# Mutating a minibinder against an ASCH domain protein

The target is an ASCH domain-containing protein from Niallia, and the sequence used may represent one domain of it. The binding site consists mainly of strands, together with the N-terminus and nearby loops.

Target sequence: MMHYEMKLYDEYFELVRKKIKKYEIRLNDEKRKVIEKGDTINFSNYSFPNKYITVVVKEKQYFHSFEDILNYTPLNSIGFLGESIESALDKIYKIYNENEERKLGVILLKIEPILIKNTEYNKNTITI

Starting binder, 77 residues: NEEDLSKEDRDFLKQVQYIFTRILEDGSEEDMKNFEEFLREAAEYFGLDPEELVEIARNSKTKDEFKEAMIKALLKR

Predicted structure:
């Protein structure tokens, strides 16, 4: 079981913290193909560097495309609240290249929070 | 003692030390409960006693105490 570091934009970070976003989607690149069930990921927040959420990977599934994921999984649980598949795909392809998607495929990670730090700074409230 | 562990065991030790240390520094009771459930599942994977790992997490007061107790549990399998 391994531990990884990743980042989320504040919008999606907040959805993970609220347990609304239960799945992460990524291109199946070299960094992601090694992630397995039981591994942990620490998500830092792009906007608030002292905030983080450590999650455990409960499941990993491979798909040929992001569209296949969006047809398989409720969009709200991925973080596309109240959106159509078409709108979600438009957002995805602003980040990811369709040629790389065809070459590498994509992964769906079921994630569950273990540890949440949602404050901007470490308070002196924990003494050991 | 740590050199007597497999690579898989050492990777697991690093994983749980990371999480435990963060809980010690700034964790809530809810964080510890979630970590205990993670330890129960991981213990079954590694052939460890799930409740022994939970007791190690509950009773350890420092990262070094946690590390030493985890190494002992892994070595006695």

The binder lays two helices across the site. Helix 1 runs from target M1 past T40 and N42 to L115 and K117, while helix 2 meets target M1, V56, K58 and I114. Every structure and every verdict on binding here is computed, not measured. Each round mutates the current lead, initially the starting binder, and is compared with it.

## Round 1: Positions 18 and 25

The mutations are Y to E at position 18 and E to N at position 25, both in helix 1. Y18 rests against target H3 and N42 and hydrogen-bonds to the latter, while E25 has no lasting contact.

Predicted binding is weaker, and the starting binder remains the lead. E18 keeps H3, loses N42 and lies near target E5, while N25 only grazes target K123. Repulsion between the two glutamates is a plausible cause, although binder R22 gains a salt bridge to E5.

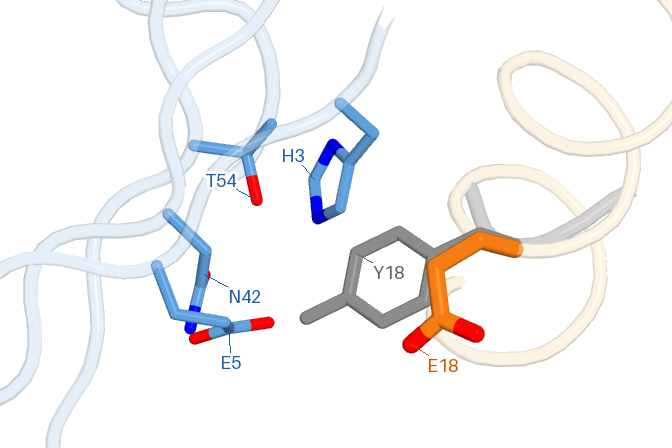
Y to E at position 18 near target H3, E5 and N42, with the old side chain gray, the new one orange and target residues blue. Only one of the repeated predictions is pictured each time, with dashes for its possible hydrogen bonds; the description keeps to bonds found in a majority of the models.

## Round 2: Positions 18 and 38

This round changes Y to M at position 18 and F to V at position 38. Y18 contacts target H3 and N42, and F38, in helix 2, covers target T40, V56 and I114.

The variant ranks far lower and has no reliable bound model. Valine may be too small to cover that largely nonpolar patch, but its effect cannot be separated from the methionine's.

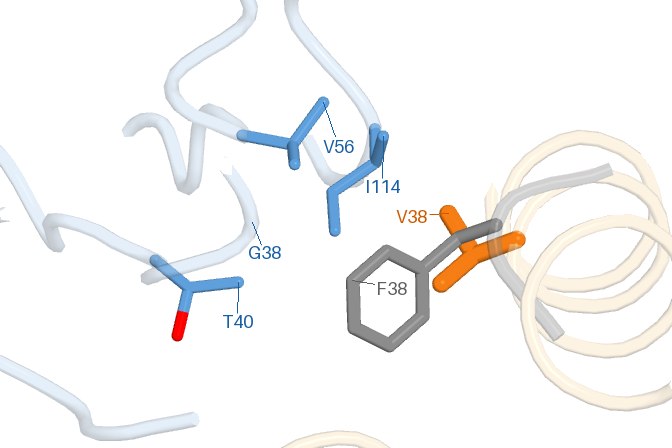
F to V at position 38, with target T40, V56 and I114.

## Round 3: Positions 11 and 62

The binder receives D to N at position 11, in helix 1, and T to D at position 62, in a loop. D11 lies against target M2, and T62 has no regular partner.

It is predicted to bind much worse, and its placement is uncertain. Both mutations alter charge, but no contacts are available to explain the drop.

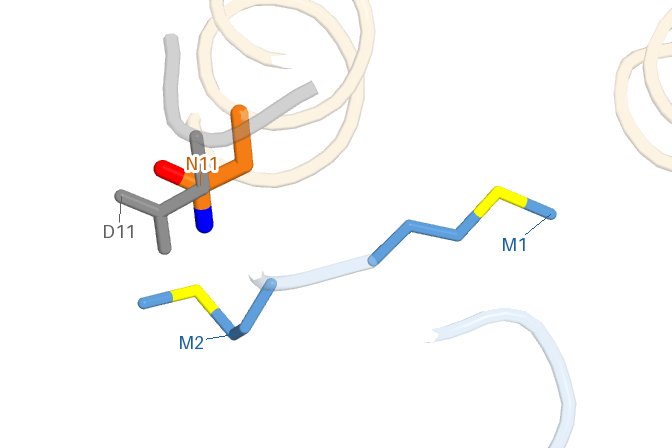
D to N at position 11, beside target M1 and M2.

## Round 4: Positions 15 and 19

Helix 1 takes Q to Y at position 15 and I to L at position 19. Q15 touches target M1 and hydrogen-bonds to T40 and the backbones of M2 and G38. I19 sits on target T54 and I114.

Predicted binding is much weaker, with no dependable docked structure. A bulky tyrosine probably cannot reproduce the glutamine's hydrogen bonds, though the leucine may contribute.

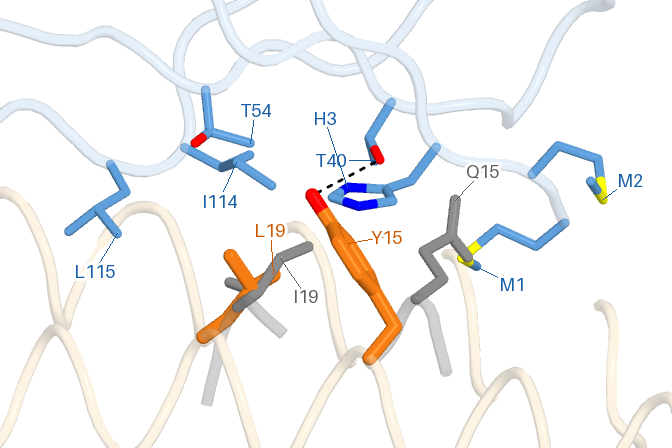
Q to Y at position 15 and I to L at position 19, with target M2, T40, T54 and I114.

## Round 5: Positions 25 and 45

The mutations are E to K at position 25 and Y to R at position 45. E25 lacks a steady contact, and Y45, in helix 2, leans on target M1.

The variant ranks higher and becomes the current lead. R45 keeps M1 while adding a salt bridge to target E36 and a hydrogen bond to the backbone of target K37. K25 merely brushes target K123, and binder E30 loses its salt bridge to target K19. Arginine's long stem and charged tip seem to suit this mixed surface, although neither mutation is tested alone.

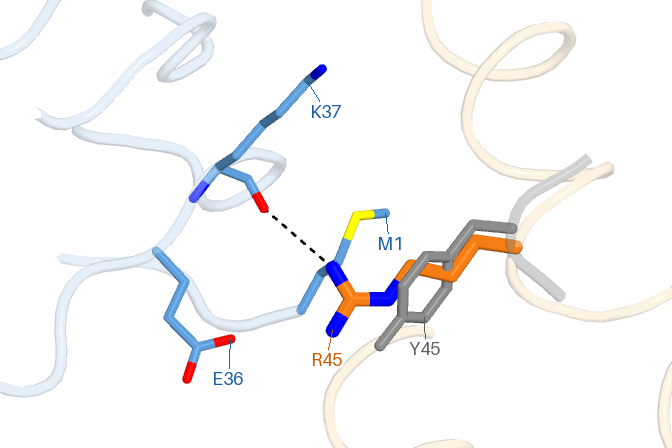
Y to R at position 45, with target M1, E36 and K37.

## Round 6: Position 64

A single mutation, D to E at position 64, falls in helix 4, where D64 has no sustained target contact.

Predicted binding is essentially unchanged, and the lead stays. E64 is likewise out of contact, as expected for a conservative exchange away from the site.

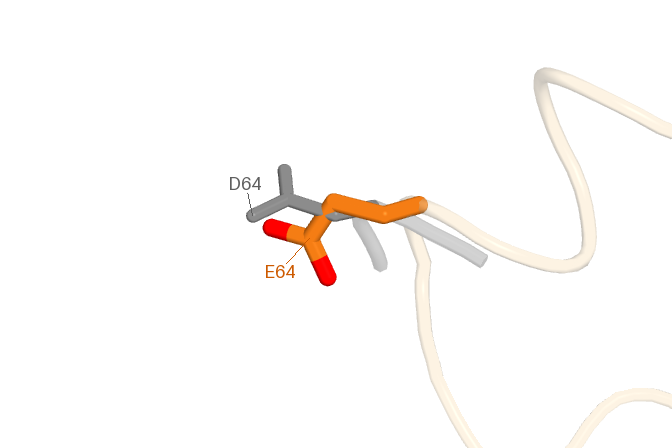
D to E at position 64, with no target residue close enough to draw.

## Round 7: Positions 11 and 15

Here D to E at position 11 accompanies Q to L at position 15. D11 touches target M2, and Q15 hydrogen-bonds to target M2, G38 and T40.

The design ranks far lower, and no trustworthy complex emerges. Leucine's side chain cannot form hydrogen bonds, which suggests a cause shared with round 4, although position 11 also changes.

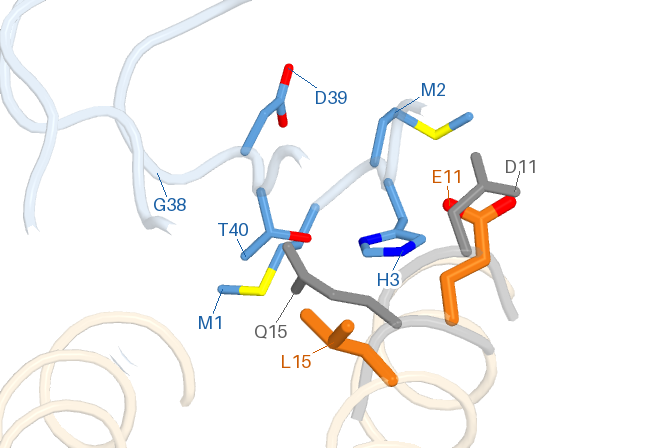
D to E at position 11 and Q to L at position 15, near target M2, G38 and T40.

## Round 8: Position 46

The mutation is F to R at position 46, in helix 2, where the phenyl ring lies against target M1.

This variant is predicted to bind worse. R46 scarcely reaches M1, and binder R45 loses its hydrogen bond to target K37. A charged side chain probably covers the nonpolar methionine less well than the ring does.

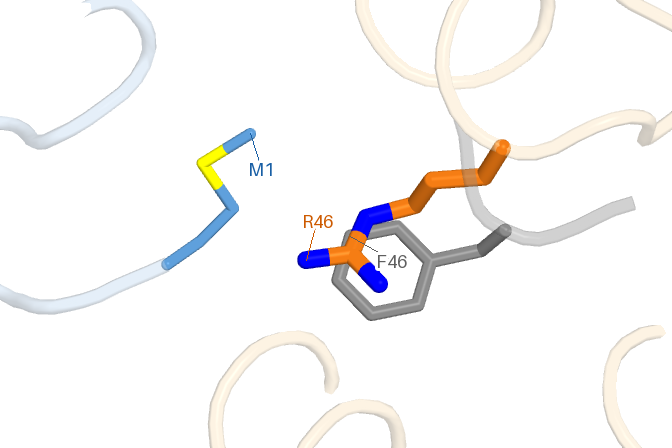
F to R at position 46, beside target M1.

## Round 9: Position 41

Helix 2 receives E to Y at position 41. E41 forms a salt bridge with target K58.

Predicted binding becomes much weaker. Y41 settles against target K37 and G38, and the salt bridge disappears. Since this is the only mutation, the charge pair appears to be worth more than the new packing.

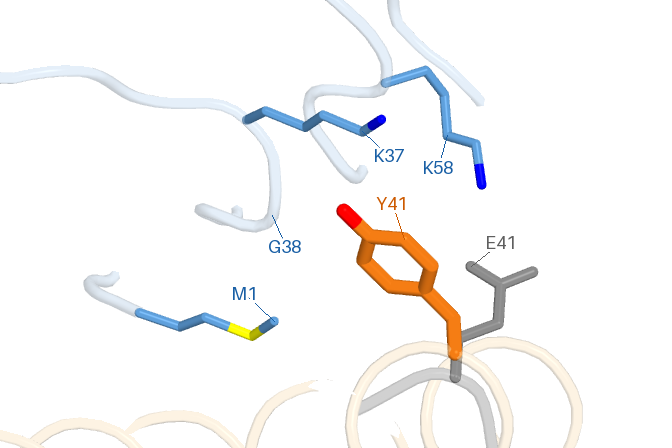
E to Y at position 41, with target K37, G38 and K58.

## Round 10: Positions 22 and 31

This round pairs R to M at position 22 with D to L at position 31. R22, in helix 1, hydrogen-bonds to target N42 and lies along Y52 and L115. D31, in helix 2, touches target L115 and hydrogen-bonds to the I116 backbone.

The result ranks far lower, without a credible binding arrangement. Both replacements remove charged, hydrogen-bonding groups, and either loss could be responsible.

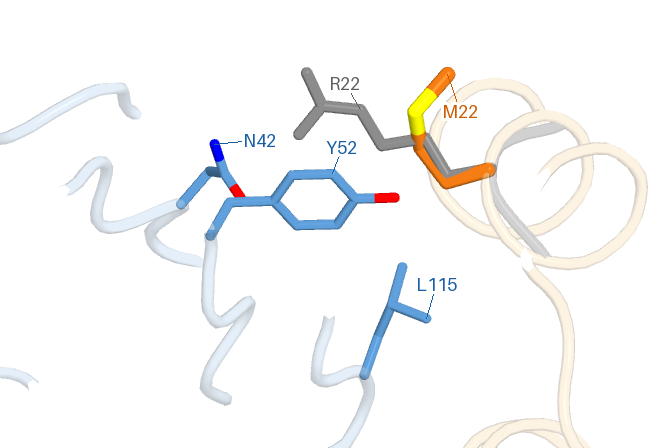
R to M at position 22, laid onto the earlier design's pose, with target N42, Y52 and L115.

## Round 11: Positions 18 and 63

The mutations are Y to I at position 18 and K to E at position 63. Y18 now contacts target H3 and hydrogen-bonds to E5 and N42, whereas K63, in helix 4, has no steady partner.

Predicted binding is stronger, and this variant becomes the current lead. I18 touches only target H3, and E63 stays out of contact. Binder Q15 gains packing against target M2 and H3, and binder R22 gains a hydrogen bond to H3. A smaller, uncharged residue at 18 may let these neighbours fit better, though the distant charge reversal could also matter.

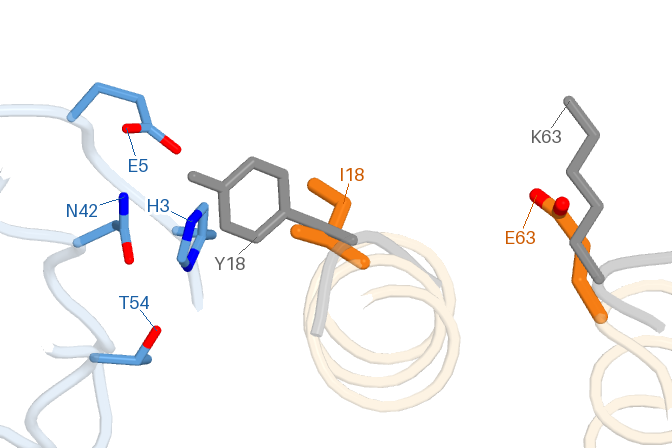
Y to I at position 18, made together with K to E at position 63, near target H3, E5 and N42.

## Round 12: Position 46

F to R at position 46 is now tried in the new lead, where F46 still rests on target M1.

The variant ranks lower. As in round 8, R46 hardly touches M1 and binder R45 loses its bond to target K37. Binder F38 also parts from M1, supporting the idea that arginine disturbs the packing around this methionine.

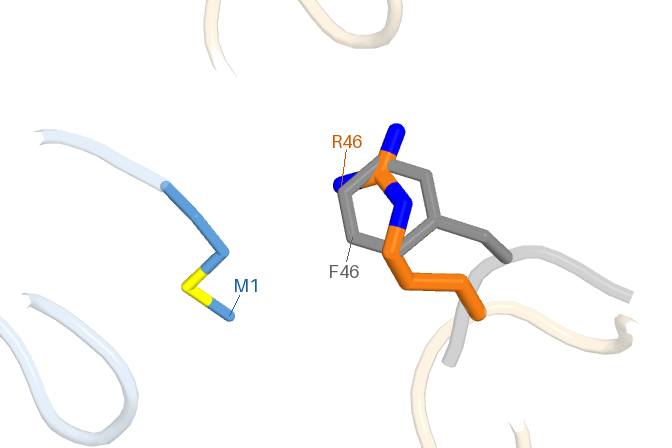
F to R at position 46, next to target M1.

## Round 13: Positions 12 and 45

F to M at position 12, in helix 1, is combined with R to Y at position 45. Both original residues touch target M1, and R45 also hydrogen-bonds to the target K37 backbone.

The pair is predicted to bind much worse. Both replacements still reach M1, but the K37 bond is gone, and binder A42 contacts M1 in place of F38. This agrees with round 5 in suggesting a preference for arginine at 45, although losing the ring at 12 may also be costly.

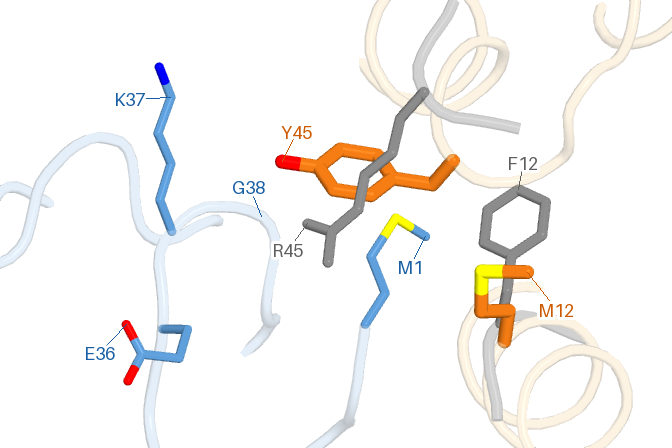
F to M at position 12 and R to Y at position 45, with target M1, E36 and K37.

## Round 14: Position 46

The mutation is F to W at position 46, enlarging a ring that contacts target M1.

The design ranks far lower. W46 still meets M1, while binder F38 loses that contact and A42 gains it. The larger ring may shift the methionine's seating, but these modest changes do not fully explain so large a drop.

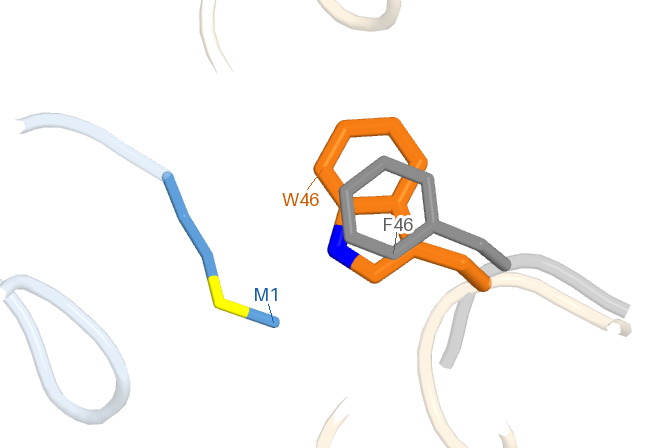
F to W at position 46, beside target M1.

## Round 15: Position 36

Helix 2 takes E to M at position 36. The binder's E36 makes no persistent contact with the target.

The variant ranks about level with the current lead, which is retained. M36 also stays clear of the target. Binder R45 regains its salt bridge to the target's own E36, and binder K25 loses contact with target N122, with no evident net effect.

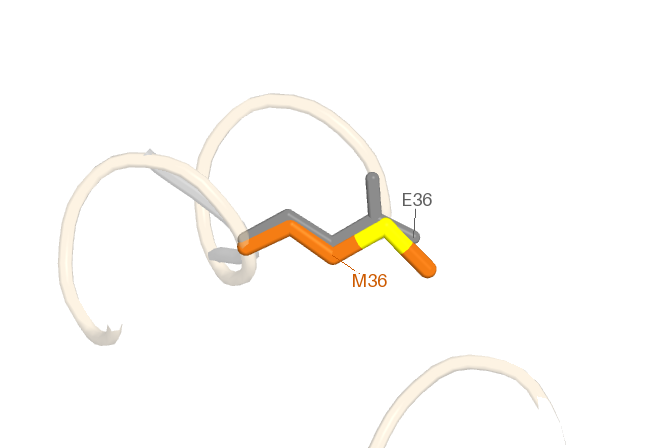
E to M at binder position 36, with no target residue near enough to show.

## Round 16: Positions 15 and 26

The mutations are Q to I at position 15 and D to W at position 26, both in helix 1. Q15 touches target M1, M2 and H3 and hydrogen-bonds to M2, G38 and T40. D26 touches target K117 and hydrogen-bonds to Y52 and the K123 backbone.

Predicted binding is far weaker. I15 still lies against the target's first three residues and W26 against K117, but all those hydrogen bonds vanish. Nonpolar contact seems a poor substitute, though the two positions' shares are unknown.

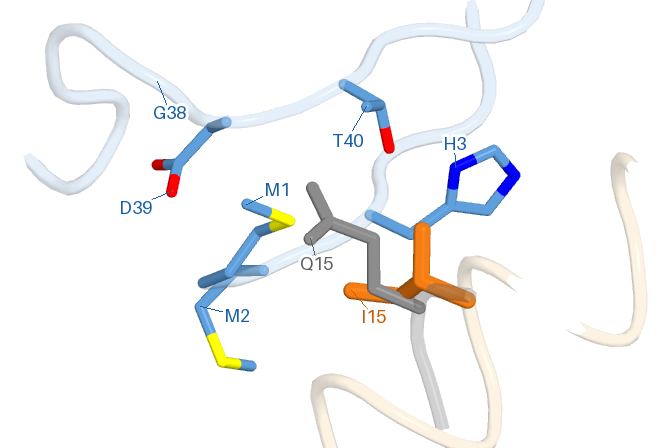
Q to I at position 15, with target M1, M2, H3, G38 and T40.

## Round 17: Positions 26 and 46

D to E at position 26 joins F to W at position 46. D26 contacts target Y52, K117 and K123, and F46 contacts target M1.

This combination ranks far lower. E26 keeps the Y52 hydrogen bond and forms a salt bridge with K117 but loses K123, while W46 stays on M1. Tryptophan alone causes a large drop in round 14, so little can be inferred about the glutamate.

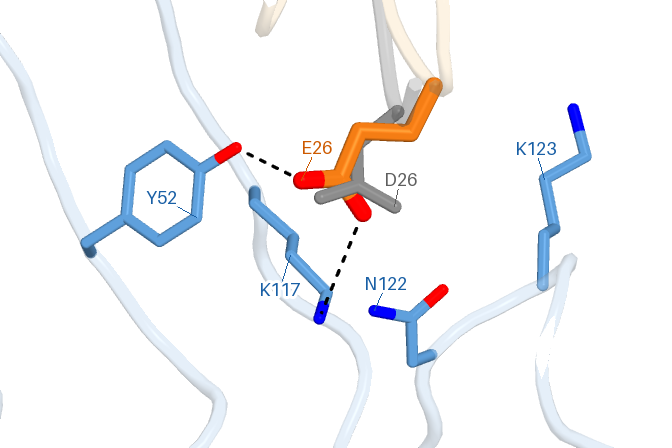
D to E at position 26, with target Y52, K117 and K123.

## Round 18: Position 23

The mutation is I to L at position 23, in helix 1, where I23 sits against target L115.

The variant is predicted to bind better and becomes the current lead. L23 retains L115. Binder D26 gains packing on target Y52 and binder A42 on target M1, while binder F38 loses target I114. Leucine's different branching and greater helix propensity may improve the fit, but the contacts give no clear explanation.

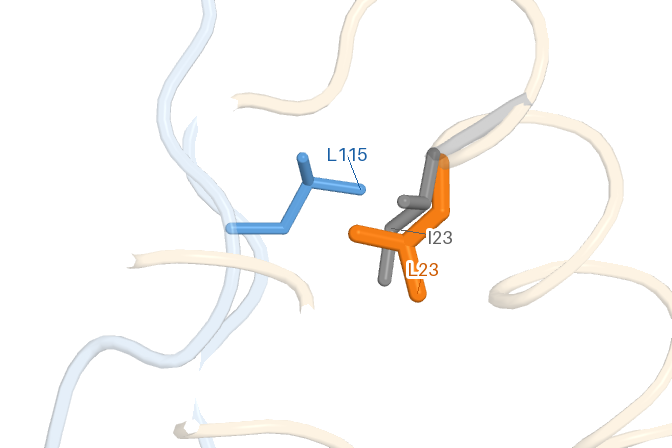
I to L at position 23, beside target L115.

## Round 19: Positions 22 and 26

This round makes R to Y at position 22 and D to E at position 26. R22 hydrogen-bonds to target H3 and N42, forms a salt bridge with E5 and lies along Y52 and L115. D26 hydrogen-bonds to target Y52 and touches K117.

Predicted binding is much weaker, so the lead stands. Y22 keeps only Y52 and L115, and E26 gains a salt bridge to K117 but loses Y52. Losing arginine's polar network is a likely cause, consistent with round 10, though neither round isolates it.

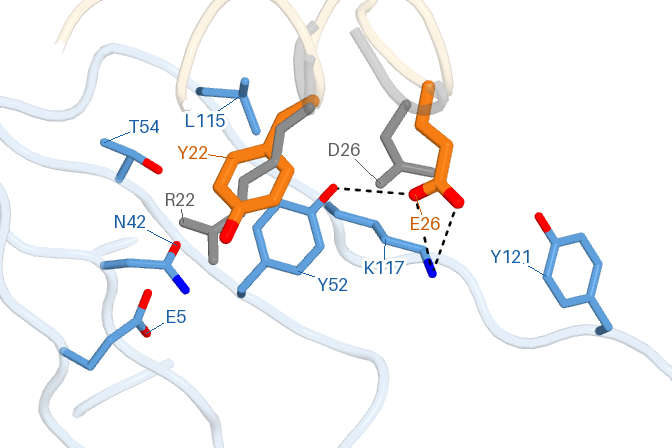
R to Y at position 22 and D to E at position 26, with target E5, N42, Y52 and K117.

## The resulting design and what the target favors

The best design is that of round 18, which ranks far higher than the start and has a confidently predicted interface. It carries Y to I at position 18, I to L at position 23, E to K at position 25, Y to R at position 45 and K to E at position 63.

Final binder: NEEDLSKEDRDFLKQVQIIFTRLLKDGSEEDMKNFEEFLREAAERFGLDPEELVEIARNSKTEDEFKEAMIKALLKR

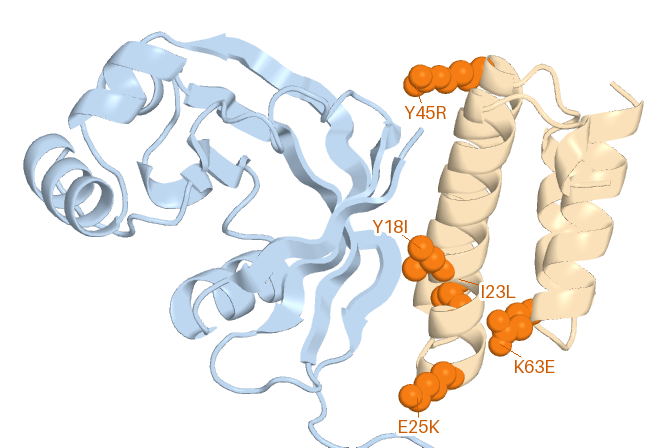
The final complex, with the target pale blue, the binder pale orange and side chains that differ from the start as orange spheres.

The predictions favor nonpolar cover for target M1, supplied by binder F12, F38 and F46, with R45 alongside reaching the target K37 backbone. Along the strands, they favor compact hydrophobic residues: binder I18 on target H3, I19 on T40, T54 and I114, and L23 on L115.

Polar partners appear equally important. The predictions favor binder Q15 for target M2, G38 and T40, R22 for H3, E5 and N42, D26 for Y52, D31 for the I116 backbone, and E41 for K58. Only the preferences at 23, 41 and 46 rest on single mutations, so the rest are less certain.

The results argue against arginine or tryptophan at 46, an acidic residue at 18 near target E5, and trading the hydrogen bonds or salt bridges at 15, 22, 26, 31 and 41 for hydrophobic bulk.